The target was an RNA 2',3'-cyclic phosphodiesterase from Methylophaga, or possibly one domain of it. The site was a largely helical surface with adjoining loops, and the binder was a 118-residue nanobody. All structures and binding effects described here were computed rather than measured.

Target sequence: MKRLFFALWPDNNSRQQIAQINQQIFFPDIRKLIPDNLHITLVFLGNVDDAIATAVQQRAGDIIAPPISLEFNELDYWVKPKIVCLTCQRQPKAVYQLVNALTAMLAEYPVRVEQRPYRAHITLARKAKQRPELNFSPVVINADSFALVESISTEKGVRYQVRERWLLKG

Starting nanobody: EVQLVESGGGLVQAGGSLRLSCAASGSLFRYNFLRWYRQAPGKQRELVASISPRGNPFYVDSVKGRFTISRDNAENTLYLQMNSLKPEDTAVYYCWDLGYNPNGKSYWGQGTQVTVSS

A model of the two together, with the target as the first chain:
């Protein structure tokens, strides 16, 4: 069994920019995401067996999609999951196209995919009991690839490992 | 908004062939995984075949070797060539596209009836 998701994987400069925003969060018991774990989830697969993981990784090479530019200019607090995240006022056509292609591909496999409208977000912190006040310049993520990522539980917390990347070249 | 129109269904004797077409409009056709489903009376709609943007097909076991899915990106048309038809292939056949859809809504055609007599 592997815990997998597809994501846009920010570069180091973007991670540093987001880490500076995270420095403004000072609540007790809040769990900030480490810079290495920052990502934009496209589709979550959950726990899949190794045969399905291999097949999905190979099938993802058939995806054709254009590059994506996302402007993260809103702060959201999602009360039920207790998540602080950055979101976009507007999401470009290209991100819906990629999510739709991934969702259609995954329907060929016994993988349960959420059926809600896609909302791009960068999780900043979990276990947040209230909405923080943050001031920040918009973070622009220019993605020319997408990745299959494995979520690995370790003694020191969750580690995300990129298994493969594919170019977004339209 | 995506519109899908199936055609090519009909009545055919067992062992015969039919070719289904699905004309798409308002779709980012060349980027999409496209699918054929079918629904027999009293049964749930089931996947038959899927085709990737690069033209690589996927088939359910019951149709492998008999059916061929294909696409024409210049004409925005999806095809299903059905050979060696059996009475159990009798169903309404639907094409399917997620399209460009911020709400997560998929798009279905109205369907085309395929009837295979013994």
């Amino acid at each position: 069994m592997k815990r997998l998701f597809f994501a846009l994987w920010p570069d180091n400069n973007s991670r540093q920019q987001i880490a500076q925003i995270n420095q403004q969060i000072f609540f007790p018991d809040i769990r900030k995401l480490i810079p290495d774990n920052l990502h934009i989830t496209l589709v979550f697969l959950g726990n899949v067996d190794d045969a399905i993981a291999t097949a999905v990784q190979q099938r993802a090479g058939d995806i054709i999609a254009p590059p994506i530019s996302l402007e993260f200019n809103e702060l959201d607090y999602w009360v039920k999951p207790k998540i602080v995240c950055l979101t976009c006022q507007r999401q470009p056509k290209a991100v819906y196209q990629l999510v739709n292609a991934l969702t259609a591909m995954l329907a060929e496999y016994p993988v349960r995919v959420e059926q809600r409208p896609y909302r791009a977000h960068i999780t900043l912190a979990r276990k947040a009991k209230q909405r923080p006040e943050l001031n920040f310049s918009p973070v622009v993520i220019n993605a020319d690839s997408f990745a299959l990522v494995e979520s690995i539980s370790t003694e020191k917390g969750v580690r995300y490992q990129v298994r493969e990347r594919w170019l977004l070249k339209g | 908004e995506v519109q899908l129109v199936e055609s090519g269904g009909g009545l055919v004797q067992a062992g015969g062939s039919l070719r289904l077409s699905c004309a798409a409009s308002g779709s980012l056709f060349r980027y999409n995984f496209l699918r054929w489903y079918r629904q027999a009376p009293g049964k749930q709609r089931e996947l038959v075949a899927s085709i990737s943007p690069r033209g690589n097909p996927f088939y359910v076991d019951s149709v492998k070797g008999r059916f061929t899915i294909s696409r024409d990106n210049a004409e925005n048309t999806l095809y299903l060539q059905m050979n060696s038809l059996k009475p159990e292939d009798t169903a309404v056949y639907y094409c399917w596209d997620l399209g460009y859809n911020p709400n997560g809504k998929s798009y279905w055609g109205q369907g085309t009836q395929v009837t295979v007599s013994s």

Residues are numbered sequentially along each chain, without an antibody numbering scheme. Every mutation was made in the nanobody, on the running best, which at first was the starting design.

The first mutant combined S52Y and G104S. Ser52, in CDR2, had hydrogen-bonded to target Asp62, while Gly104, in CDR3, had no lasting contact. With these in place, the binder was predicted to fall far short of the running best. No reliable pose emerged. A tyrosine ring may have been too bulky where a small hydroxyl had met the carboxylate.

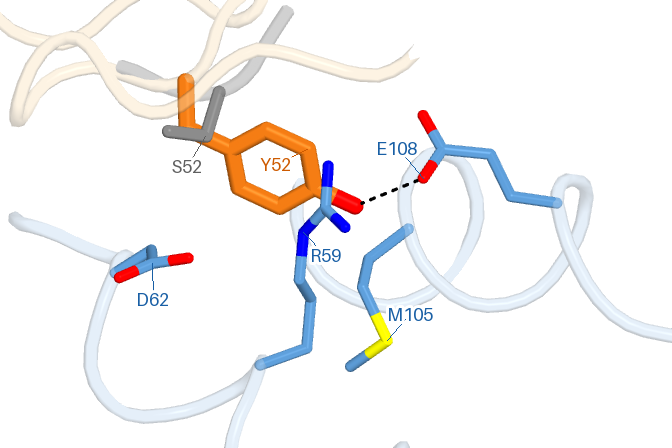
S52Y near target Arg59, Asp62, Met105 and Glu108, with the old side chain gray, the new one orange and target residues blue. Each close-up shows one of several predicted models, with close polar atoms joined by dashes; the discussion ignores those that don't recur across predictions.

Next came F33M, S52T, F58Y and P102L. Phe33, in CDR1, had rested against target Arg59, Ile63, Ala104 and Met105; Ser52 had met target Asp62, Phe58 target Glu108, and Pro102 target Tyr96. Predicted binding dropped steeply, and the binder could not be placed with confidence. Chemically modest substitutions had evidently added up to a large disturbance, with no single cause identifiable.

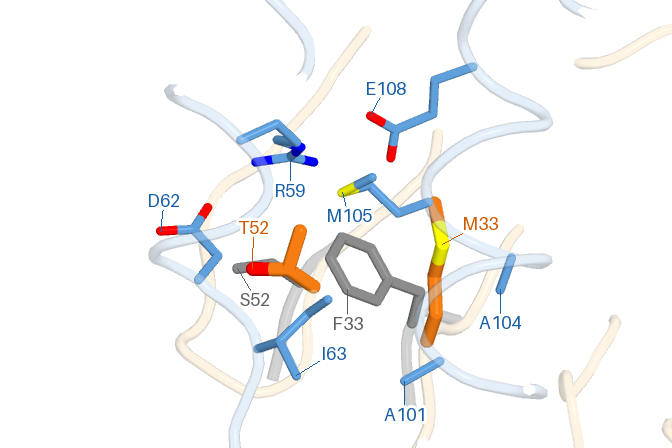
F33M and S52T, overlaid on the earlier pose near target Asp62, Ile63 and Met105.

Y31K, R35S, S52G and G104D followed. Tyr31, in CDR1, had lain against target Ile64, Ala65, Pro66, Gln97 and Gly170. Arg35 had grazed target Ala104 and Ala107, Ser52 had bonded to target Asp62, and Gly104 had been free. The set was predicted to be detrimental to binding. The nanobody adopted another pose, in which Lys31, Ser35 and Gly52 made no steady contact and the Asp104 backbone hydrogen-bonded to target Arg112. Removing both ring and hydroxyl probably loosened the original grip.

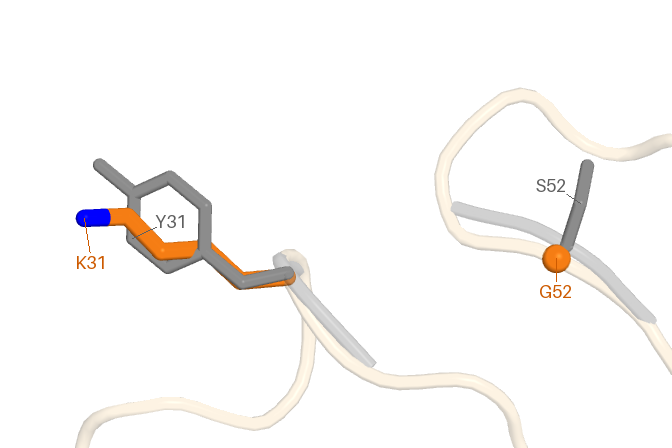
Y31K and S52G, with the old binder overlaid on the new pose and no target residue close enough to draw.

Another mutant paired L28D with L98K. Leu28, in CDR1, had touched target Lys93 and Gln97, and Leu98, in CDR3, target Asn100 and Thr103. This binder was predicted to outbind the running best, and both mutations were carried forward. Asp28 made no steady contact, but Lys98 stayed against target Asn100 and hydrogen-bonded to Thr103. Binder Tyr100 gained target Gln97, and the Asn101 backbone bonded to target Asn100, while Arg30 lost its bond to target Gly170 and Phe33 left target Arg59. Lysine, with a hydrocarbon stem and a charged tip, plausibly suited these polar neighbours, although neither mutation was tested alone.

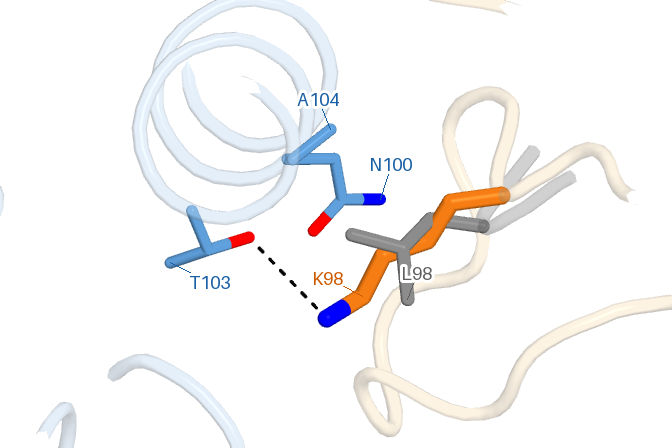
L98K beside target Asn100, Thr103 and Ala104.

F33Y and Y100W enlarged two aromatic residues. Phe33 had contacted target Ile63, Ala101, Ala104 and Met105, and Tyr100 target Lys93 and Gln97. Computed binding went down relative to the running best. Tyr33 kept the same neighbours and Trp100 added target Tyr96, while Ser50 no longer packed against target Glu108. Burying a hydroxyl in a nonpolar patch may have been costly, but the contacts alone did not explain the decline.

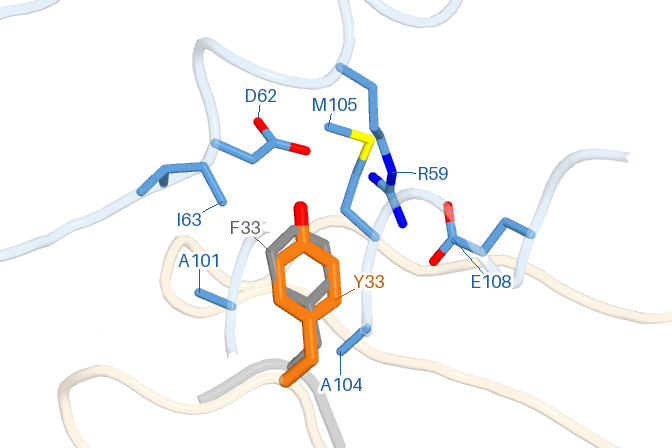
F33Y among target Ile63, Ala101, Ala104 and Met105.

Y31R and S50A replaced the ring lying on the target's Ile64–Pro66 loop and the hydroxyl bonded to target Glu108. The pair was predicted to be highly detrimental, and no dependable pose was found. Arginine probably covered the nonpolar loop poorly, and an alanine side chain could offer no hydrogen bond.

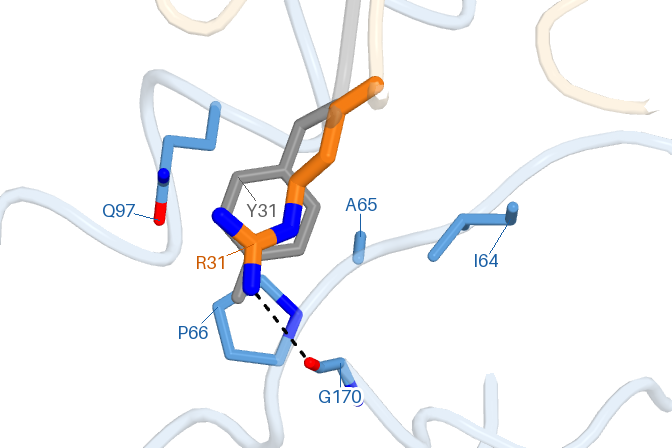
Y31R near target Ile64, Ala65, Pro66, Gln97 and Gly170.

S52F and K98R altered the serine bonded to target Asp62 and the lysine bonded to target Thr103. With both in place, the modelled binder badly underperformed the running best and had no well-defined position. Phenylalanine brought bulk without a donor for the carboxylate, making it the likelier cause.

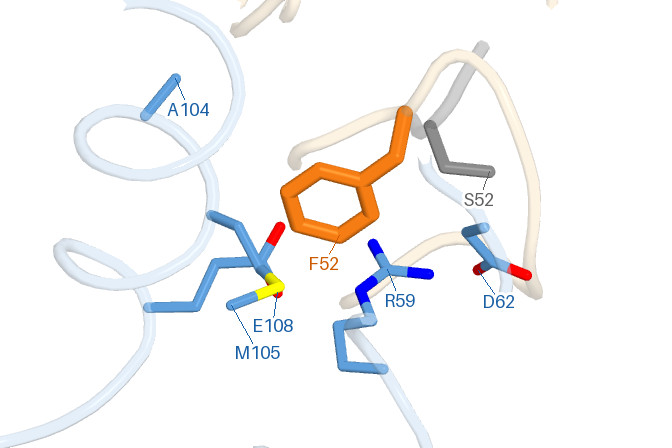
S52F, overlaid on the earlier pose near target Arg59, Asp62 and Glu108.

R30Y, N56Q, K98R and Y100F came next. Arg30 had brushed target Ile64, and Asn56, in CDR2, had hydrogen-bonded to target Asp62 and, through its backbone, Arg59. Lys98 had met target Asn100 and Thr103, and Tyr100 target Lys93 and Gln97. Predicted binding fell. Tyr30 settled against target Ile64 and Asp28 formed a salt bridge with target Lys93. However, both Gln56 and Ser52 lacked hydrogen bonds to target Asp62, Arg98 lacked the bond to target Thr103, and Phe100 lost target Gln97. These mostly polar losses apparently outweighed the gains.

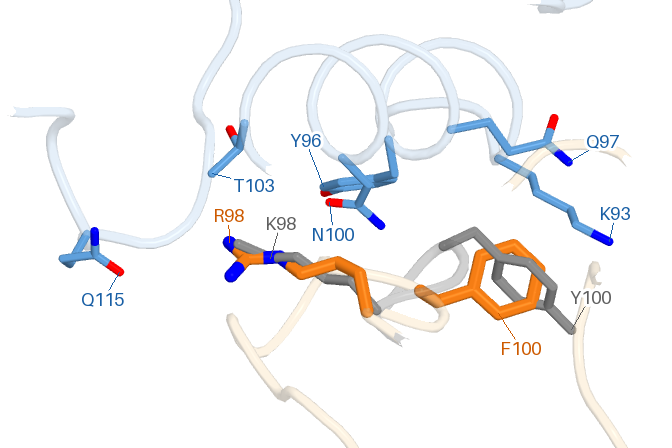
Y100F and K98R near target Lys93, Gln97, Asn100 and Thr103.

A further mutant carried N56H, F58L, Y100W and N103D. Asn56 had engaged target Arg59 and Asp62, Phe58 target Glu108, and Tyr100 target Lys93 and Gln97; Asn103 had only skimmed target Pro117. The combination was predicted to be beneficial, and all four mutations were kept. His56 preserved the asparagine's hydrogen bonds, Leu58 touched target Arg59 as well as Glu108, and Phe33 gained those same neighbours. Trp100 and Asp103 kept their predecessors' contacts. The smaller leucine may have allowed closer packing while histidine still donated to the carboxylate. Y100W's presence here also suggested that F33Y had caused the earlier decline.

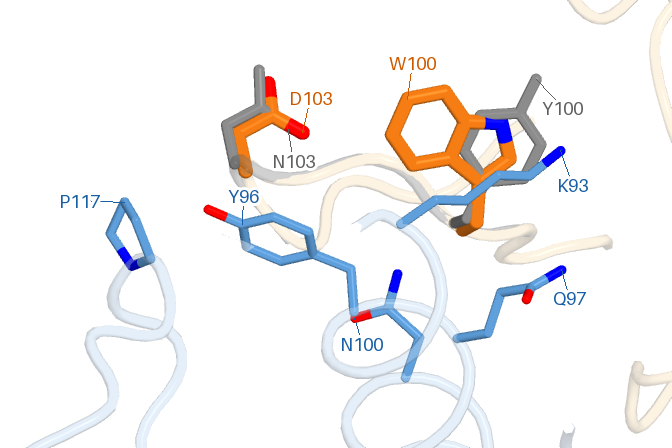
Y100W and N103D near target Lys93, Gln97 and Pro117.

R30V, Y31Q, W96L and W100E were then combined. Arg30 had grazed target Ile64, Tyr31 had covered that loop, Trp96 had rested on target Ala104, and Trp100 on target Lys93 and Gln97. This binder was predicted to trail the running best by a wide margin, and its pose was unresolved. Stripping out three aromatic rings probably removed too much packing surface.

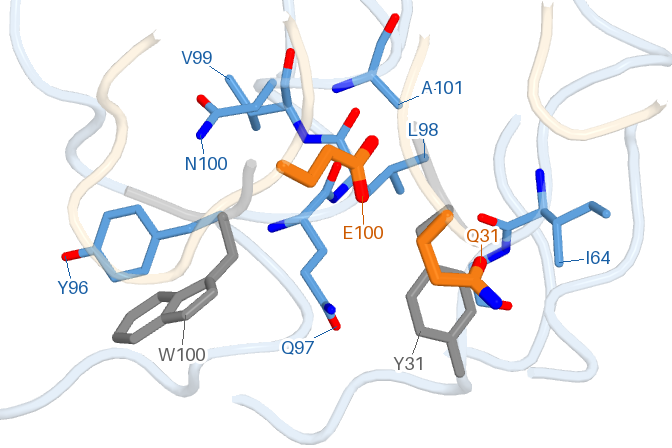
Y31Q and W100E, overlaid on the earlier pose near target Ile64, Tyr96 and Gln97.

F33E and R54Q changed the ring against target Ile63, Ala104 and Met105, and the CDR2 arginine that had lain along target Asp62 and Ile64 while bonding to the Gly61 backbone. Computed binding fell sharply, leaving no trustworthy pose. Glutamate would have put negative charge in a nonpolar patch flanked by acids, just as a nearby positive charge was removed.

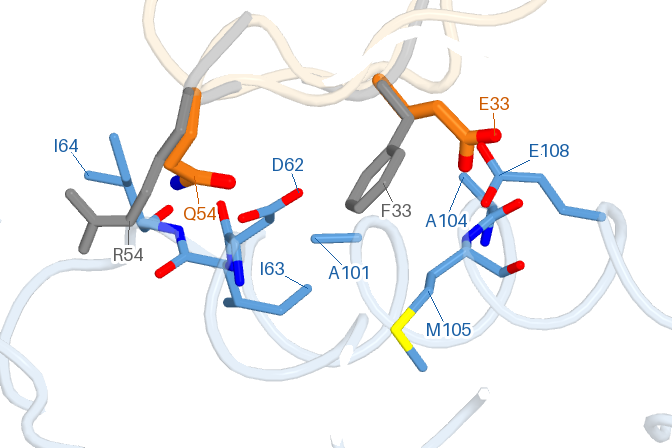
F33E and R54Q, overlaid on the earlier pose near target Asp62, Ile63 and Glu108.

In the mutant with R30V, P53N, W100Q and P102W, Arg30 had been near target Ile64 and Pro53 against it, while Trp100 had touched target Lys93 and Gln97, and Pro102 target Tyr96. The set was predicted to harm binding severely, and no convincing placement emerged. Replacing both prolines may have loosened CDR2 and CDR3 as well as disturbing their packing.

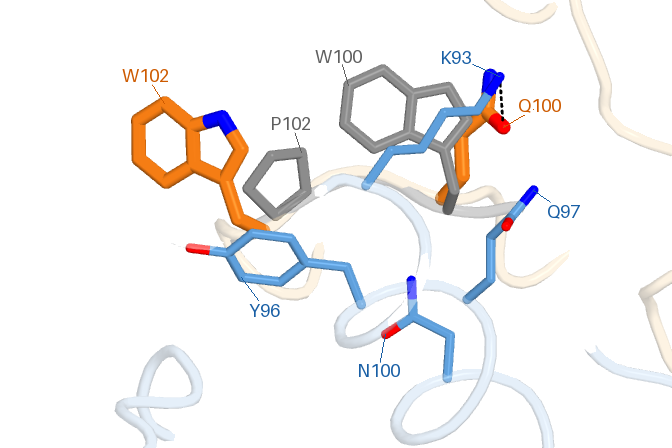
W100Q and P102W near target Lys93, Tyr96, Gln97 and Asn100.

F33I, P53I, N101V and P102R replaced the ring on the target's Met105 patch, the prolines against target Ile64 and Tyr96, and the asparagine whose backbone had bonded to target Asn100. The modelled binder performed far below the running best and found no settled pose. Isoleucine preserved nonpolar character at positions 33 and 53, so shape may have mattered too, though the CDR3 mutations could equally have been responsible.

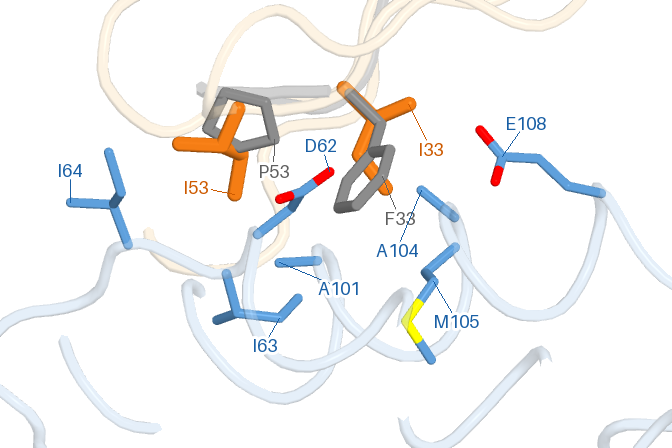
F33I and P53I, overlaid on the earlier pose near target Ile63, Ile64 and Met105.

Y31L, K98D, W100F and P102D altered the tyrosine on the target's Ile64–Pro66 loop and the CDR3 residues touching target Asn100, Lys93, Gln97 and Tyr96. Predicted binding was much lower, with the pose left uncertain. Leucine offered less surface than tyrosine, and the short, charged aspartates probably could not reproduce the packing of lysine and proline.

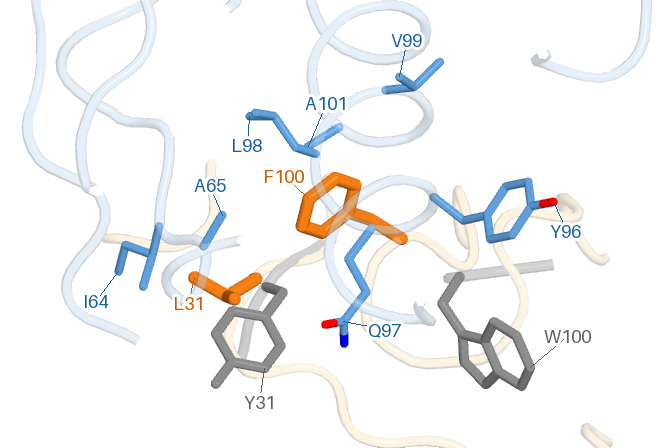
Y31L and W100F, overlaid on the earlier pose near target Ile64, Ala65 and Gln97.

F33Y, P53N, L58R and W100Y changed the residues lying, respectively, on target Met105 and its neighbours, Ile64, Arg59 and Glu108, and Lys93 and Gln97. They were predicted to be strongly detrimental, and no credible pose was obtained. Tyrosines at 33 and 100 had each allowed a pose before, so suspicion fell on the lost proline or on an arginine placed beside target Arg59.

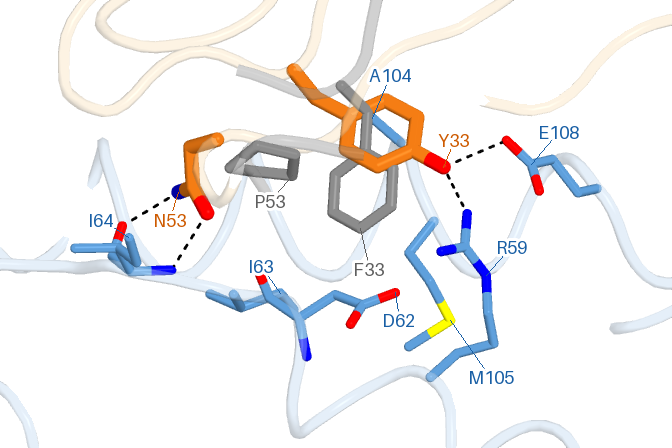
F33Y and P53N near target Ile63, Ile64, Ala104 and Met105.

The overall best design carried L28D, N56H, F58L, L98K, Y100W and N103D. It was predicted to bind far better than the start, with a confidently modelled interface.

Final nanobody: EVQLVESGGGLVQAGGSLRLSCAASGSDFRYNFLRWYRQAPGKQRELVASISPRGHPLYVDSVKGRFTISRDNAENTLYLQMNSLKPEDTAVYYCWDKGWNPDGKSYWGQGTQVTVSS

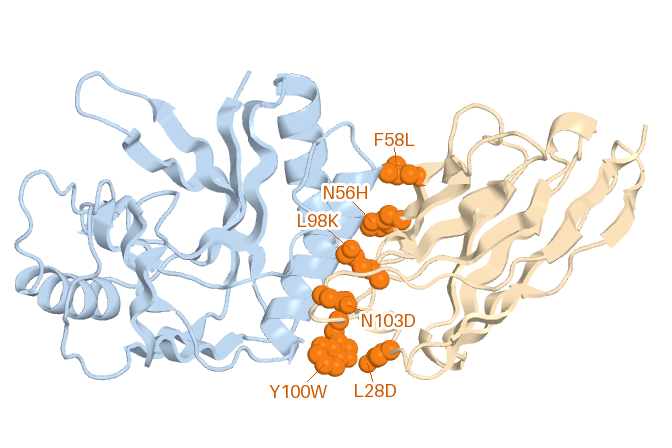
The final complex, with the target pale blue, the binder pale orange and side chains differing from the start as orange spheres.

The predictions favored an aromatic core on the binder: Tyr31 over the target's Ile64–Pro66 loop, Phe33 against target Ile63, Ala104 and Met105, and Trp96 on target Ala104. In CDR2 they favored small hydroxyls at 50 and 52 for target Glu108 and Asp62, Arg54 and a donor such as histidine at 56 around that same aspartate, and leucine at 58. In CDR3 they favored lysine at 98, backbone hydrogen bonds from 99 and 101 to target Asn100, and a large ring at 100 against target Lys93 and Gln97.

Because mutations always came in groups, these preferences remained inferences. The predictions argued against bulk at 52, charge or added polarity at 31 and 33, and replacing the prolines at 53 and 102, which rested on target Ile64 and Tyr96.